The target is an FHA domain-containing protein from Onchocercidae.

Target sequence: MPVLAVLKGNDMDAYPVQQMNTAIGIDSSCDLNLRKIAPLCRAIAGRHAMLLFNKVTRRFELVLKHGNCFRVDGITYKNSDDSVKNILLCTCTGSSSVNYRHEIAYLHHGSIIDIGCARLIFASFF

Starting nanobody, numbered sequentially along the chain like the target: EVQLVESGGGLVQAGGSLRLSCAASGSTFSINNKRWYRQAPGKQRELVASIYSNDFTMYVDSVKGRFTISRDNAENTLYLQMNSLKPEDTAVYYCWDQPPGERRPHYWGQGTQVTVSS

A model of the two together, with the target as the first chain:
Amino acid sequence: MPVLAVLKGNDMDAYPVQQMNTAIGIDSSCDLNLRKIAPLCRAIAGRHAMLLFNKVTRRFELVLKHGNCFRVDGITYKNSDDSVKNILLCTCTGSSSVNYRHEIAYLHHGSIIDIGCARLIFASFF
Amino acid sequence: EVQLVESGGGLVQAGGSLRLSCAASGSTFSINNKRWYRQAPGKQRELVASIYSNDFTMYVDSVKGRFTISRDNAENTLYLQMNSLKPEDTAVYYCWDQPPGERRPHYWGQGTQVTVSS
Repeated sequence: MPVLAVLKGNDMDAYPVQQMNTAIGIDSSCDLNLRKIAPLCRAIAGRHAMLLFNKVTRRFELVLKHGNCFRVDGITYKNSDDSVKNILLCTCTGSSSVNYRHEIAYLHHGSIIDIGCARLIFASFF
Repeated sequence: EVQLVESGGGLVQAGGSLRLSCAASGSTFSINNKRWYRQAPGKQRELVASIYSNDFTMYVDSVKGRFTISRDNAENTLYLQMNSLKPEDTAVYYCWDQPPGERRPHYWGQGTQVTVSS
């Protein structure tokens, strides 16, 4: 599978995305494990998010496992209107936005993704 | 605009099975992202299962292994197969649909009641 995109955070090698579905989190089963770049962060779930390639739109989508949140380009995303009340699970900055989306985040080249204390830059070659 | 109509709800004994259907109208069924939600009396609406355009599925832990989300693009119908039902699964179940792309509206069905007796 060719490299479709790259994820890069501080203090990590660039992660080549070569598959349709990429699990992101701190569990050892994740394709991209964020433990090294956010070793003390308590805001990242084991399997926190999925990066999905949409074959129809030819764009990457970032989606959440139930109960989690992330920020993309300053916009906070939650999976649903469920009872998730843990604001600290979004980012470590302590700043939270009241403007959030409960749908899928679409990524573009240069998108900045915040998952807990981890910050990733998304680069697309398409 | 997408219109969604759920069906297949009803009364079932614990341990039983039901299959919910959500008939969709209005356009891009095969490429839309789809979800089932449920709302029990006195509780907030919660996500149950999701299916994405690349056929990736996700489930909340409480239903994993018991429920299966699927779709039939030829019939424009989303399904939720519910096995090993428990009284805790009693709720109104809603389908949810969203066309792909940024800033696209999402749509809800009117819901179908599922009641699981002990």

All structures and outcomes below are predictions from a computer model, and none has been tested experimentally.

## Trial 1: Swapping CDR2 aromatics

Y52F+F56Y ranks better than the starting sequence. Binder Phe52 packs against target Leu52, Val63 and Ile104 just as the tyrosine does, so this hydrophobic patch seems not to need a hydroxyl. Binder Tyr56 keeps the contacts with target Met50 and Leu52, adding packing on Asn21 and a hydrogen bond to Lys65. These plausibly outweigh the contacts that binder Arg35 and Gln98 lose. Both edits enter the parent sequence, the best design so far.

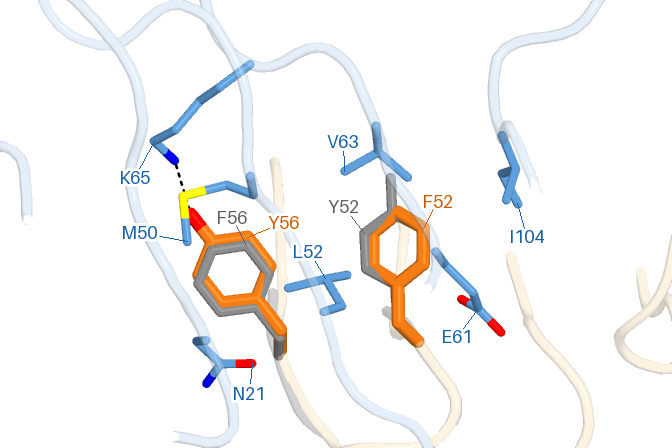
Y52F+F56Y near target Asn21, Met50, Leu52, Val63, Lys65 and Ile104, with old side chains gray, new ones orange and target residues blue. The close-ups each come from a single predicted structure, whose polar contacts are dashed; some don't hold up in repeat predictions, and the text doesn't count them.

## Trial 2: CDR1 and position 55

The calculation favors I31T+K34F+D55G, and all three edits carry forward. Binder Ile31 only packs on target Val56, whereas the smaller, polar Thr31 also reaches Thr57 and makes a backbone hydrogen bond to target Asn54. Binder Asn33 gains a hydrogen bond to target Glu61, and Arg35 and Gln98 recover their contacts. Positions 34 and 55 have no lasting target contact before or after, so any contribution from them is probably indirect.

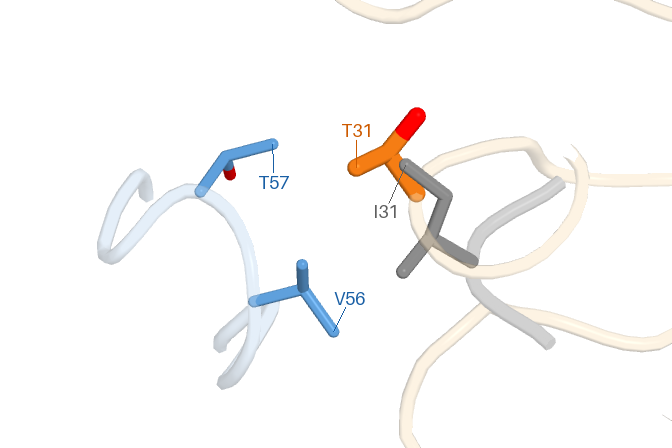
I31T beside target Val56 and Thr57.

## Trial 3: Positions 58 and 102

M58Q+E102P ranks worse, and the parent sequence stays. In CDR2, Met58 packs against target Lys65, while Gln58 hydrogen-bonds to the backbone of target Leu64 instead. An amide must shed water to make that bond, which may be a poor trade for methionine's nonpolar contact. Binder position 102 only grazes target Tyr106 either way, though proline could restrict CDR3.

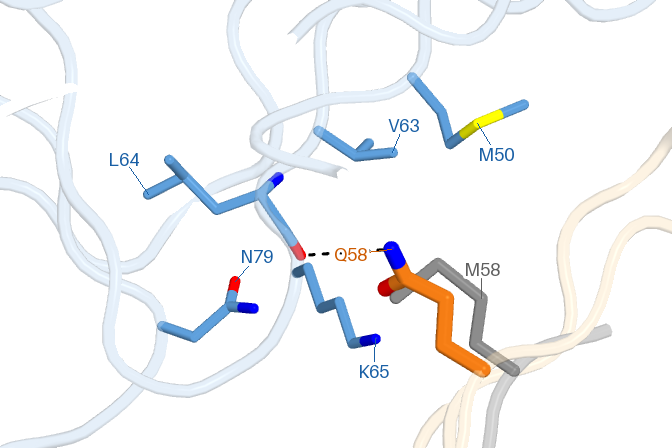
M58Q with target Met50, Val63, Leu64, Lys65 and Asn79.

## Trial 4: Positions 54 and 96

Predicted affinity is much lower with N54D+W96M, which is dropped. In the parent sequence, CDR2 Asn54 hydrogen-bonds to target Asn21 and the Phe53 backbone, and CDR3 Trp96 rests on target Ile104. The variant has no reliable pose. Aspartate lacks asparagine's side-chain donor and adds a charge, while methionine removes a broad ring, so either edit could be responsible.

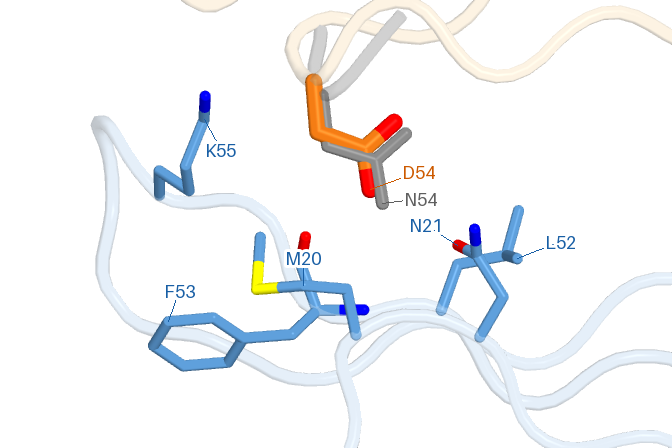
N54D laid onto the parent pose, near target Met20, Asn21, Leu52 and Phe53.

## Trial 5: Moving an arginine in CDR1

S30R+R35N is strongly disfavored by the calculation and is set aside. Binder Ser30 only brushes target Val56, but Arg35 hydrogen-bonds to the backbone of target His102. Asparagine may be too short to reach it, and arginine at 30 adds bulk and charge at the rim. The model cannot place this variant confidently, so both explanations are tentative.

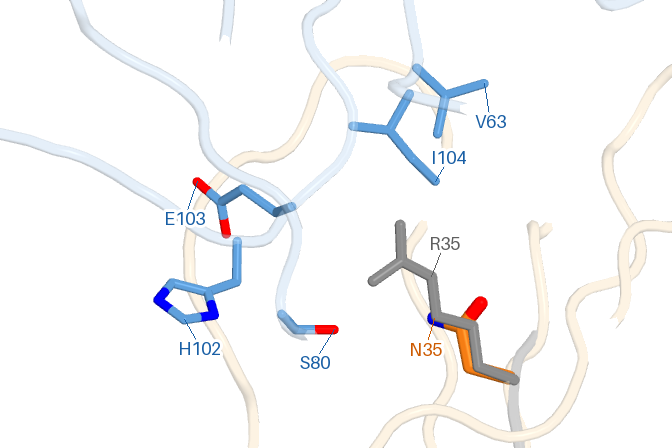
R35N laid onto the parent pose, near target His102, Glu103 and Ile104.

## Trial 6: Smaller residues in CDR3

With W96M+P100A, predicted affinity is higher, and both edits join the parent sequence. The pose shifts. Met96 gives up tryptophan's contact with target Ile104, while Ala100 packs on target Glu61, Ile104 and Tyr106, where proline meets Thr57 and Tyr106.

Binder Gly101 now forms a backbone-to-backbone hydrogen bond with target Ile104, Arg35 makes a salt bridge with target Glu103, and binder Asn54 packs on target Phe53. Binder Thr31 and Asn33 lose some contacts. Less bulk may let CDR3 settle against the target. Since W96M is tolerated here, N54D becomes the likelier problem in trial 4.

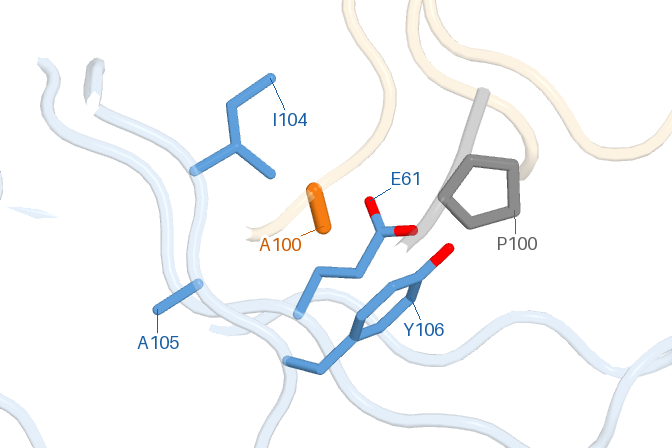
P100A near target Glu61, Ile104, Ala105 and Tyr106, with the old binder laid onto the new pose.

## Trial 7: Positions 31 and 100

T31V+A100E ranks far worse and is not kept. Binder Val31 adds target Val56 to threonine's contact with Thr57, and Glu100 forms a salt bridge with target Arg59. However, Glu100 keeps Tyr106 but leaves target Glu61 and Ile104 for Thr57. Binder Gly101 loses its backbone bond, and binder Asn54 and Gln98 lose packing. A longer acidic side chain may be unwelcome beside Glu61, displacing the loop at a cost the salt bridge cannot repay.

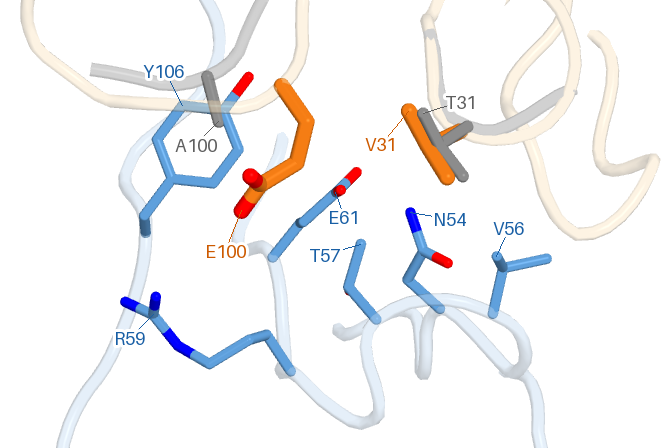
A100E+T31V near target Val56, Thr57, Arg59, Glu61 and Tyr106, with the old binder laid onto the new pose.

## Trial 8: Positions 52 and 56

The calculation strongly disfavors F52L+Y56R, so the parent sequence stands. The edits remove both CDR2 rings covering target Met50, Leu52, Val63 and Ile104, and no dependable pose emerges. Leucine offers less surface than phenylalanine, and arginine would bring positive charge close to target Lys65. Either could unsettle the interface.

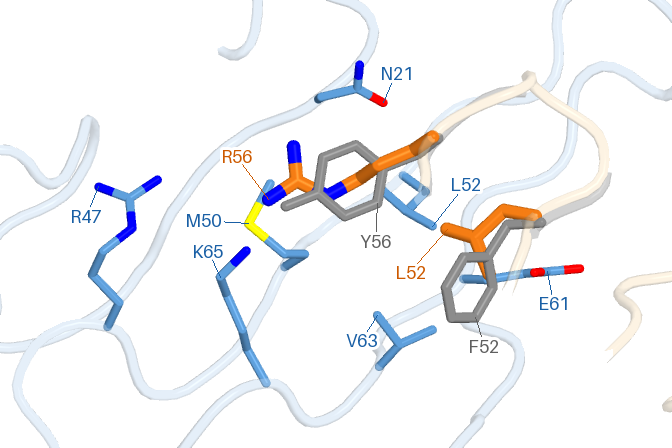
Y56R+F52L laid onto the parent pose, near target Asn21, Met50, Leu52, Val63 and Lys65.

## Trial 9: Positions 52 and 102

F52L+E102H also has much lower predicted affinity and is discarded. Again the binder's placement is uncertain. In the parent sequence, CDR3 Glu102 hardly meets target Arg101 and His102, whereas Phe52 packs on target Leu52, Val63 and Ile104. That makes the leucine shared with trial 8 the stronger suspect, although losing an acid near Arg101 could also matter.

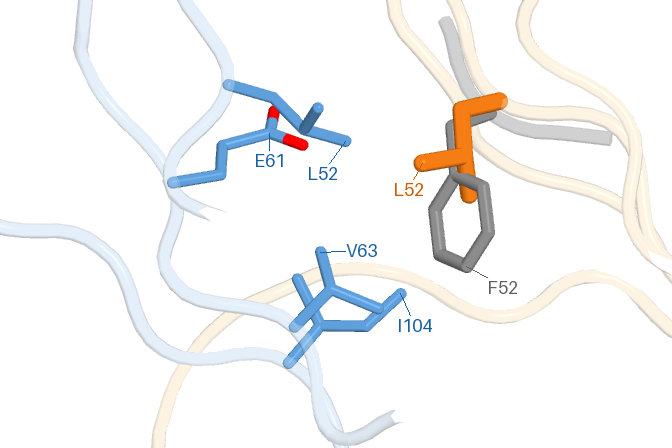
F52L with target Leu52, Glu61, Val63 and Ile104.

## Trial 10: Larger residues in CDR1

T31Y+N33K ranks far below the parent sequence, which is retained. Binder Thr31 sits against target Thr57, and Asn33 hydrogen-bonds to target Glu61 while packing on Ile104. Lysine might seem a natural partner for Glu61, yet the variant yields no convincing pose. There may be too little room for one or both larger side chains.

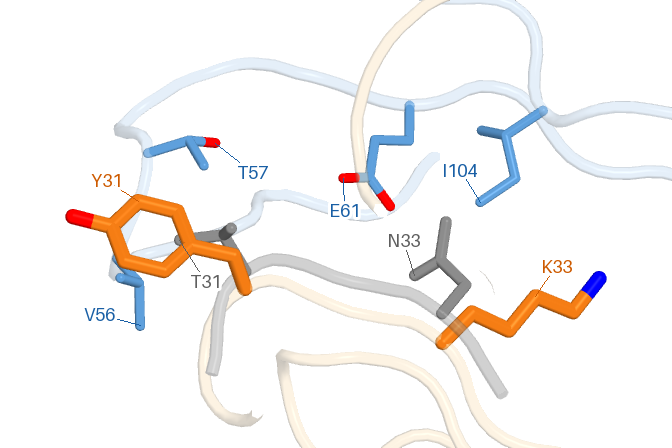
N33K+T31Y near target Val56, Thr57, Glu61 and Ile104.

## Trial 11: Positions 33 and 100

N33A+A100P is favored by the calculation and becomes the parent sequence. Binder Ala33 loses the hydrogen bond to target Glu61 and only skims Ile104. The restored Pro100 keeps alanine's contacts with target Glu61, Ile104 and Tyr106, and binder His106 gains packing on target Arg101. These contacts do not clearly explain the gain. Proline may stiffen the loop in its shifted position, with Ala33 leaving it room. Alanine at 100 is evidently not required for this arrangement.

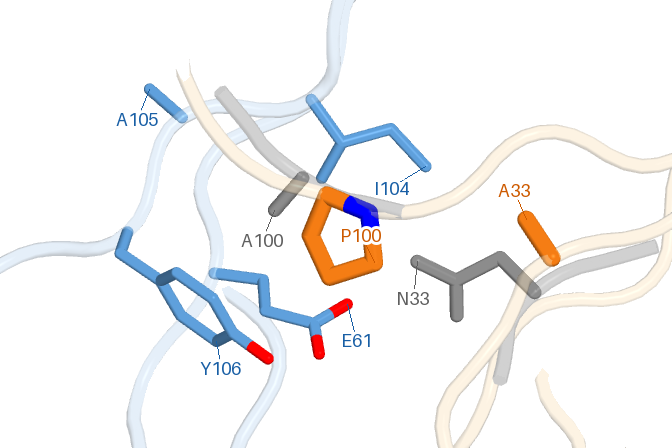
A100P+N33A beside target Glu61, Ile104, Ala105 and Tyr106.

## Trial 12: Positions 52 and 98

Predicted affinity falls sharply with F52I+Q98T, and neither edit is kept. Phe52 in CDR2 and Gln98 in CDR3 both pack on target Ile104, and their shorter, beta-branched replacements may fail to reach it. No trustworthy pose is available to check this. The result fits the leucine trials in suggesting that hydrophobicity alone is insufficient at 52.

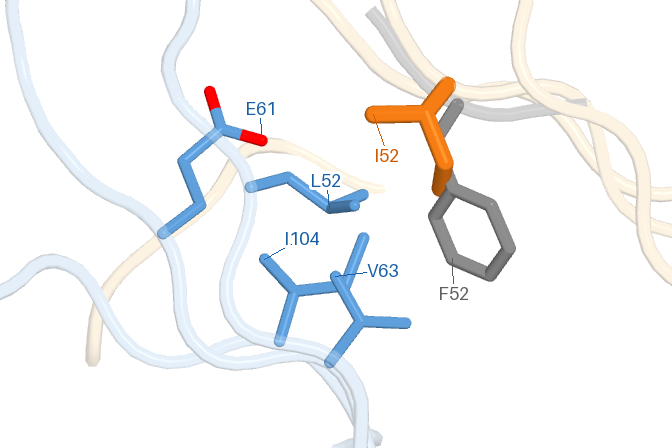
F52I with target Leu52, Glu61, Val63 and Ile104.

## Trial 13: Positions 56 and 103

Y56V+R103S ranks much worse and is dropped. Binder Val56 touches only target Met50, losing tyrosine's contacts with Asn21, Leu52 and Lys65. In CDR3, Arg103 both packs on and hydrogen-bonds to target Tyr100, which serine barely reaches. Binder Ser53 loses its bond to target Glu61, and binder Asn54 loses packing. New contacts from binder Thr31 and framework Leu47 apparently cannot compensate.

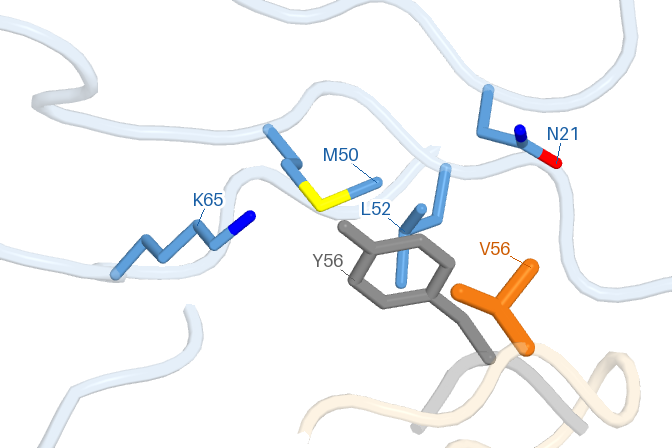
Y56V with target Asn21, Met50, Leu52 and Lys65.

## Trial 14: Positions 56 and 106

Y56F+H106A is heavily disfavored, leaving the parent sequence unchanged. Binder Phe56 still covers target Met50 and Leu52 but loses Asn21 and the hydrogen bond to Lys65. In CDR3, Ala106 gives up histidine's packing on target Arg101. As in trial 13, binder Ser53 and Asn54 lose contacts while Thr31 gains some. The tyrosine hydroxyl may therefore help position CDR2, though H106A could share the blame.

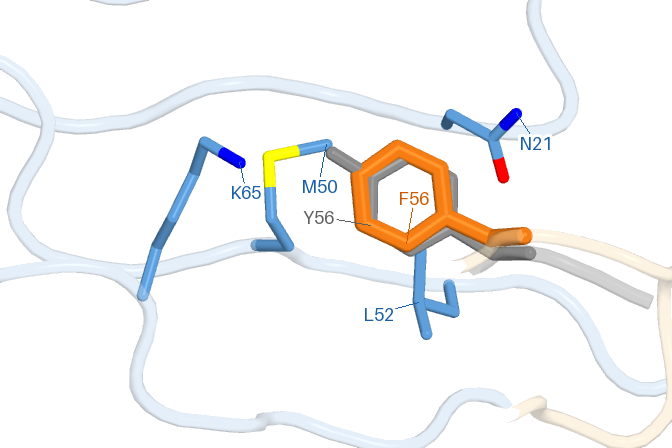
Y56F with target Asn21, Met50, Leu52 and Lys65.

## Trial 15: Positions 56 and 98

For Y56E+Q98W, predicted affinity is far lower, and the edits are not adopted. The model finds no clear pose. Binder Glu56 could in principle pair with target Lys65, but it would replace the ring on Met50 and Leu52 with a charge. Tryptophan may also be too bulky where binder Gln98 meets target Ile104.

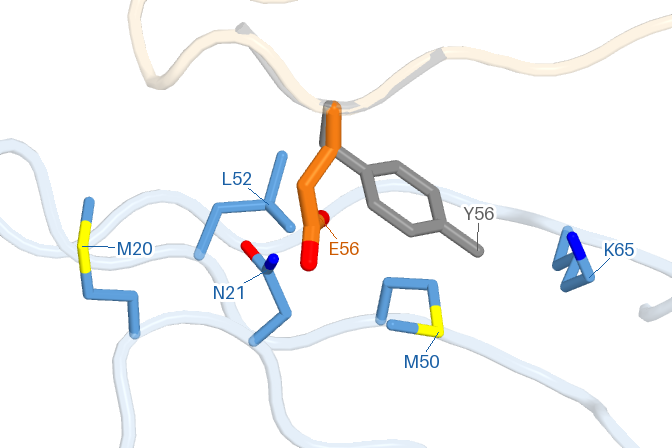
Y56E laid onto the parent pose, near target Met20, Asn21, Met50, Leu52 and Lys65.

## What the predictions favor

The best design comes from trial 11 and carries I31T+N33A+K34F+Y52F+D55G+F56Y+W96M. It ranks far better than the start, and its interface is predicted with confidence.

Final sequence: EVQLVESGGGLVQAGGSLRLSCAASGSTFSTNAFRWYRQAPGKQRELVASIFSNGYTMYVDSVKGRFTISRDNAENTLYLQMNSLKPEDTAVYYCMDQPPGERRPHYWGQGTQVTVSS

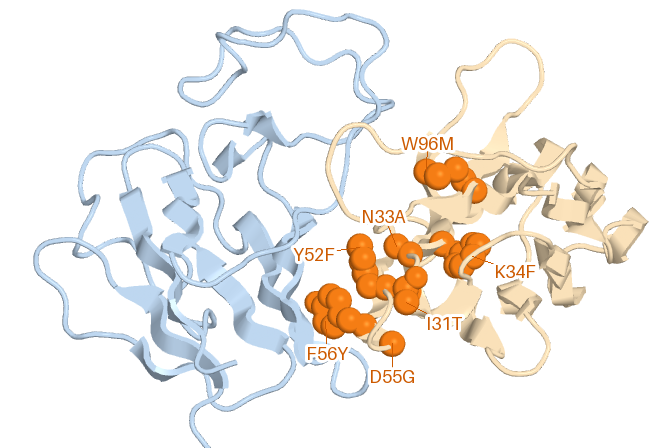
The final complex, with the target pale blue, the binder pale orange and side chains that differ from the start as orange spheres.

Every trial combines edits, so preferences at single positions are inferences. In CDR2, the predictions favor aromatic rings over the target's hydrophobic strand residues. Binder Phe52 covers Leu52, Val63 and Ile104, while Tyr56 covers Met50 and Leu52 and hydrogen-bonds to Lys65. Around them, neutral polar Ser53 and Asn54 bond to target Asn21, Phe53, Asn54 and Glu61, and nonpolar Met58 rests on target Met50 and Lys65.

In CDR3, they favor a compact, uncharged residue at 100, against target Glu61, Ile104 and Tyr106, with binder Gly101 bonding to the Ile104 backbone. Binder Gln98, Arg103 and His106 supply side chains long enough to reach target Ile104, Tyr100 and Arg101, respectively. Small residues suit CDR1 positions 31 and 33.

The predictions argue against aliphatic residues at binder position 52, replacing Tyr56, acids at 54 or 100, extra bulk in CDR1, and giving up close packing for a new hydrogen bond or salt bridge.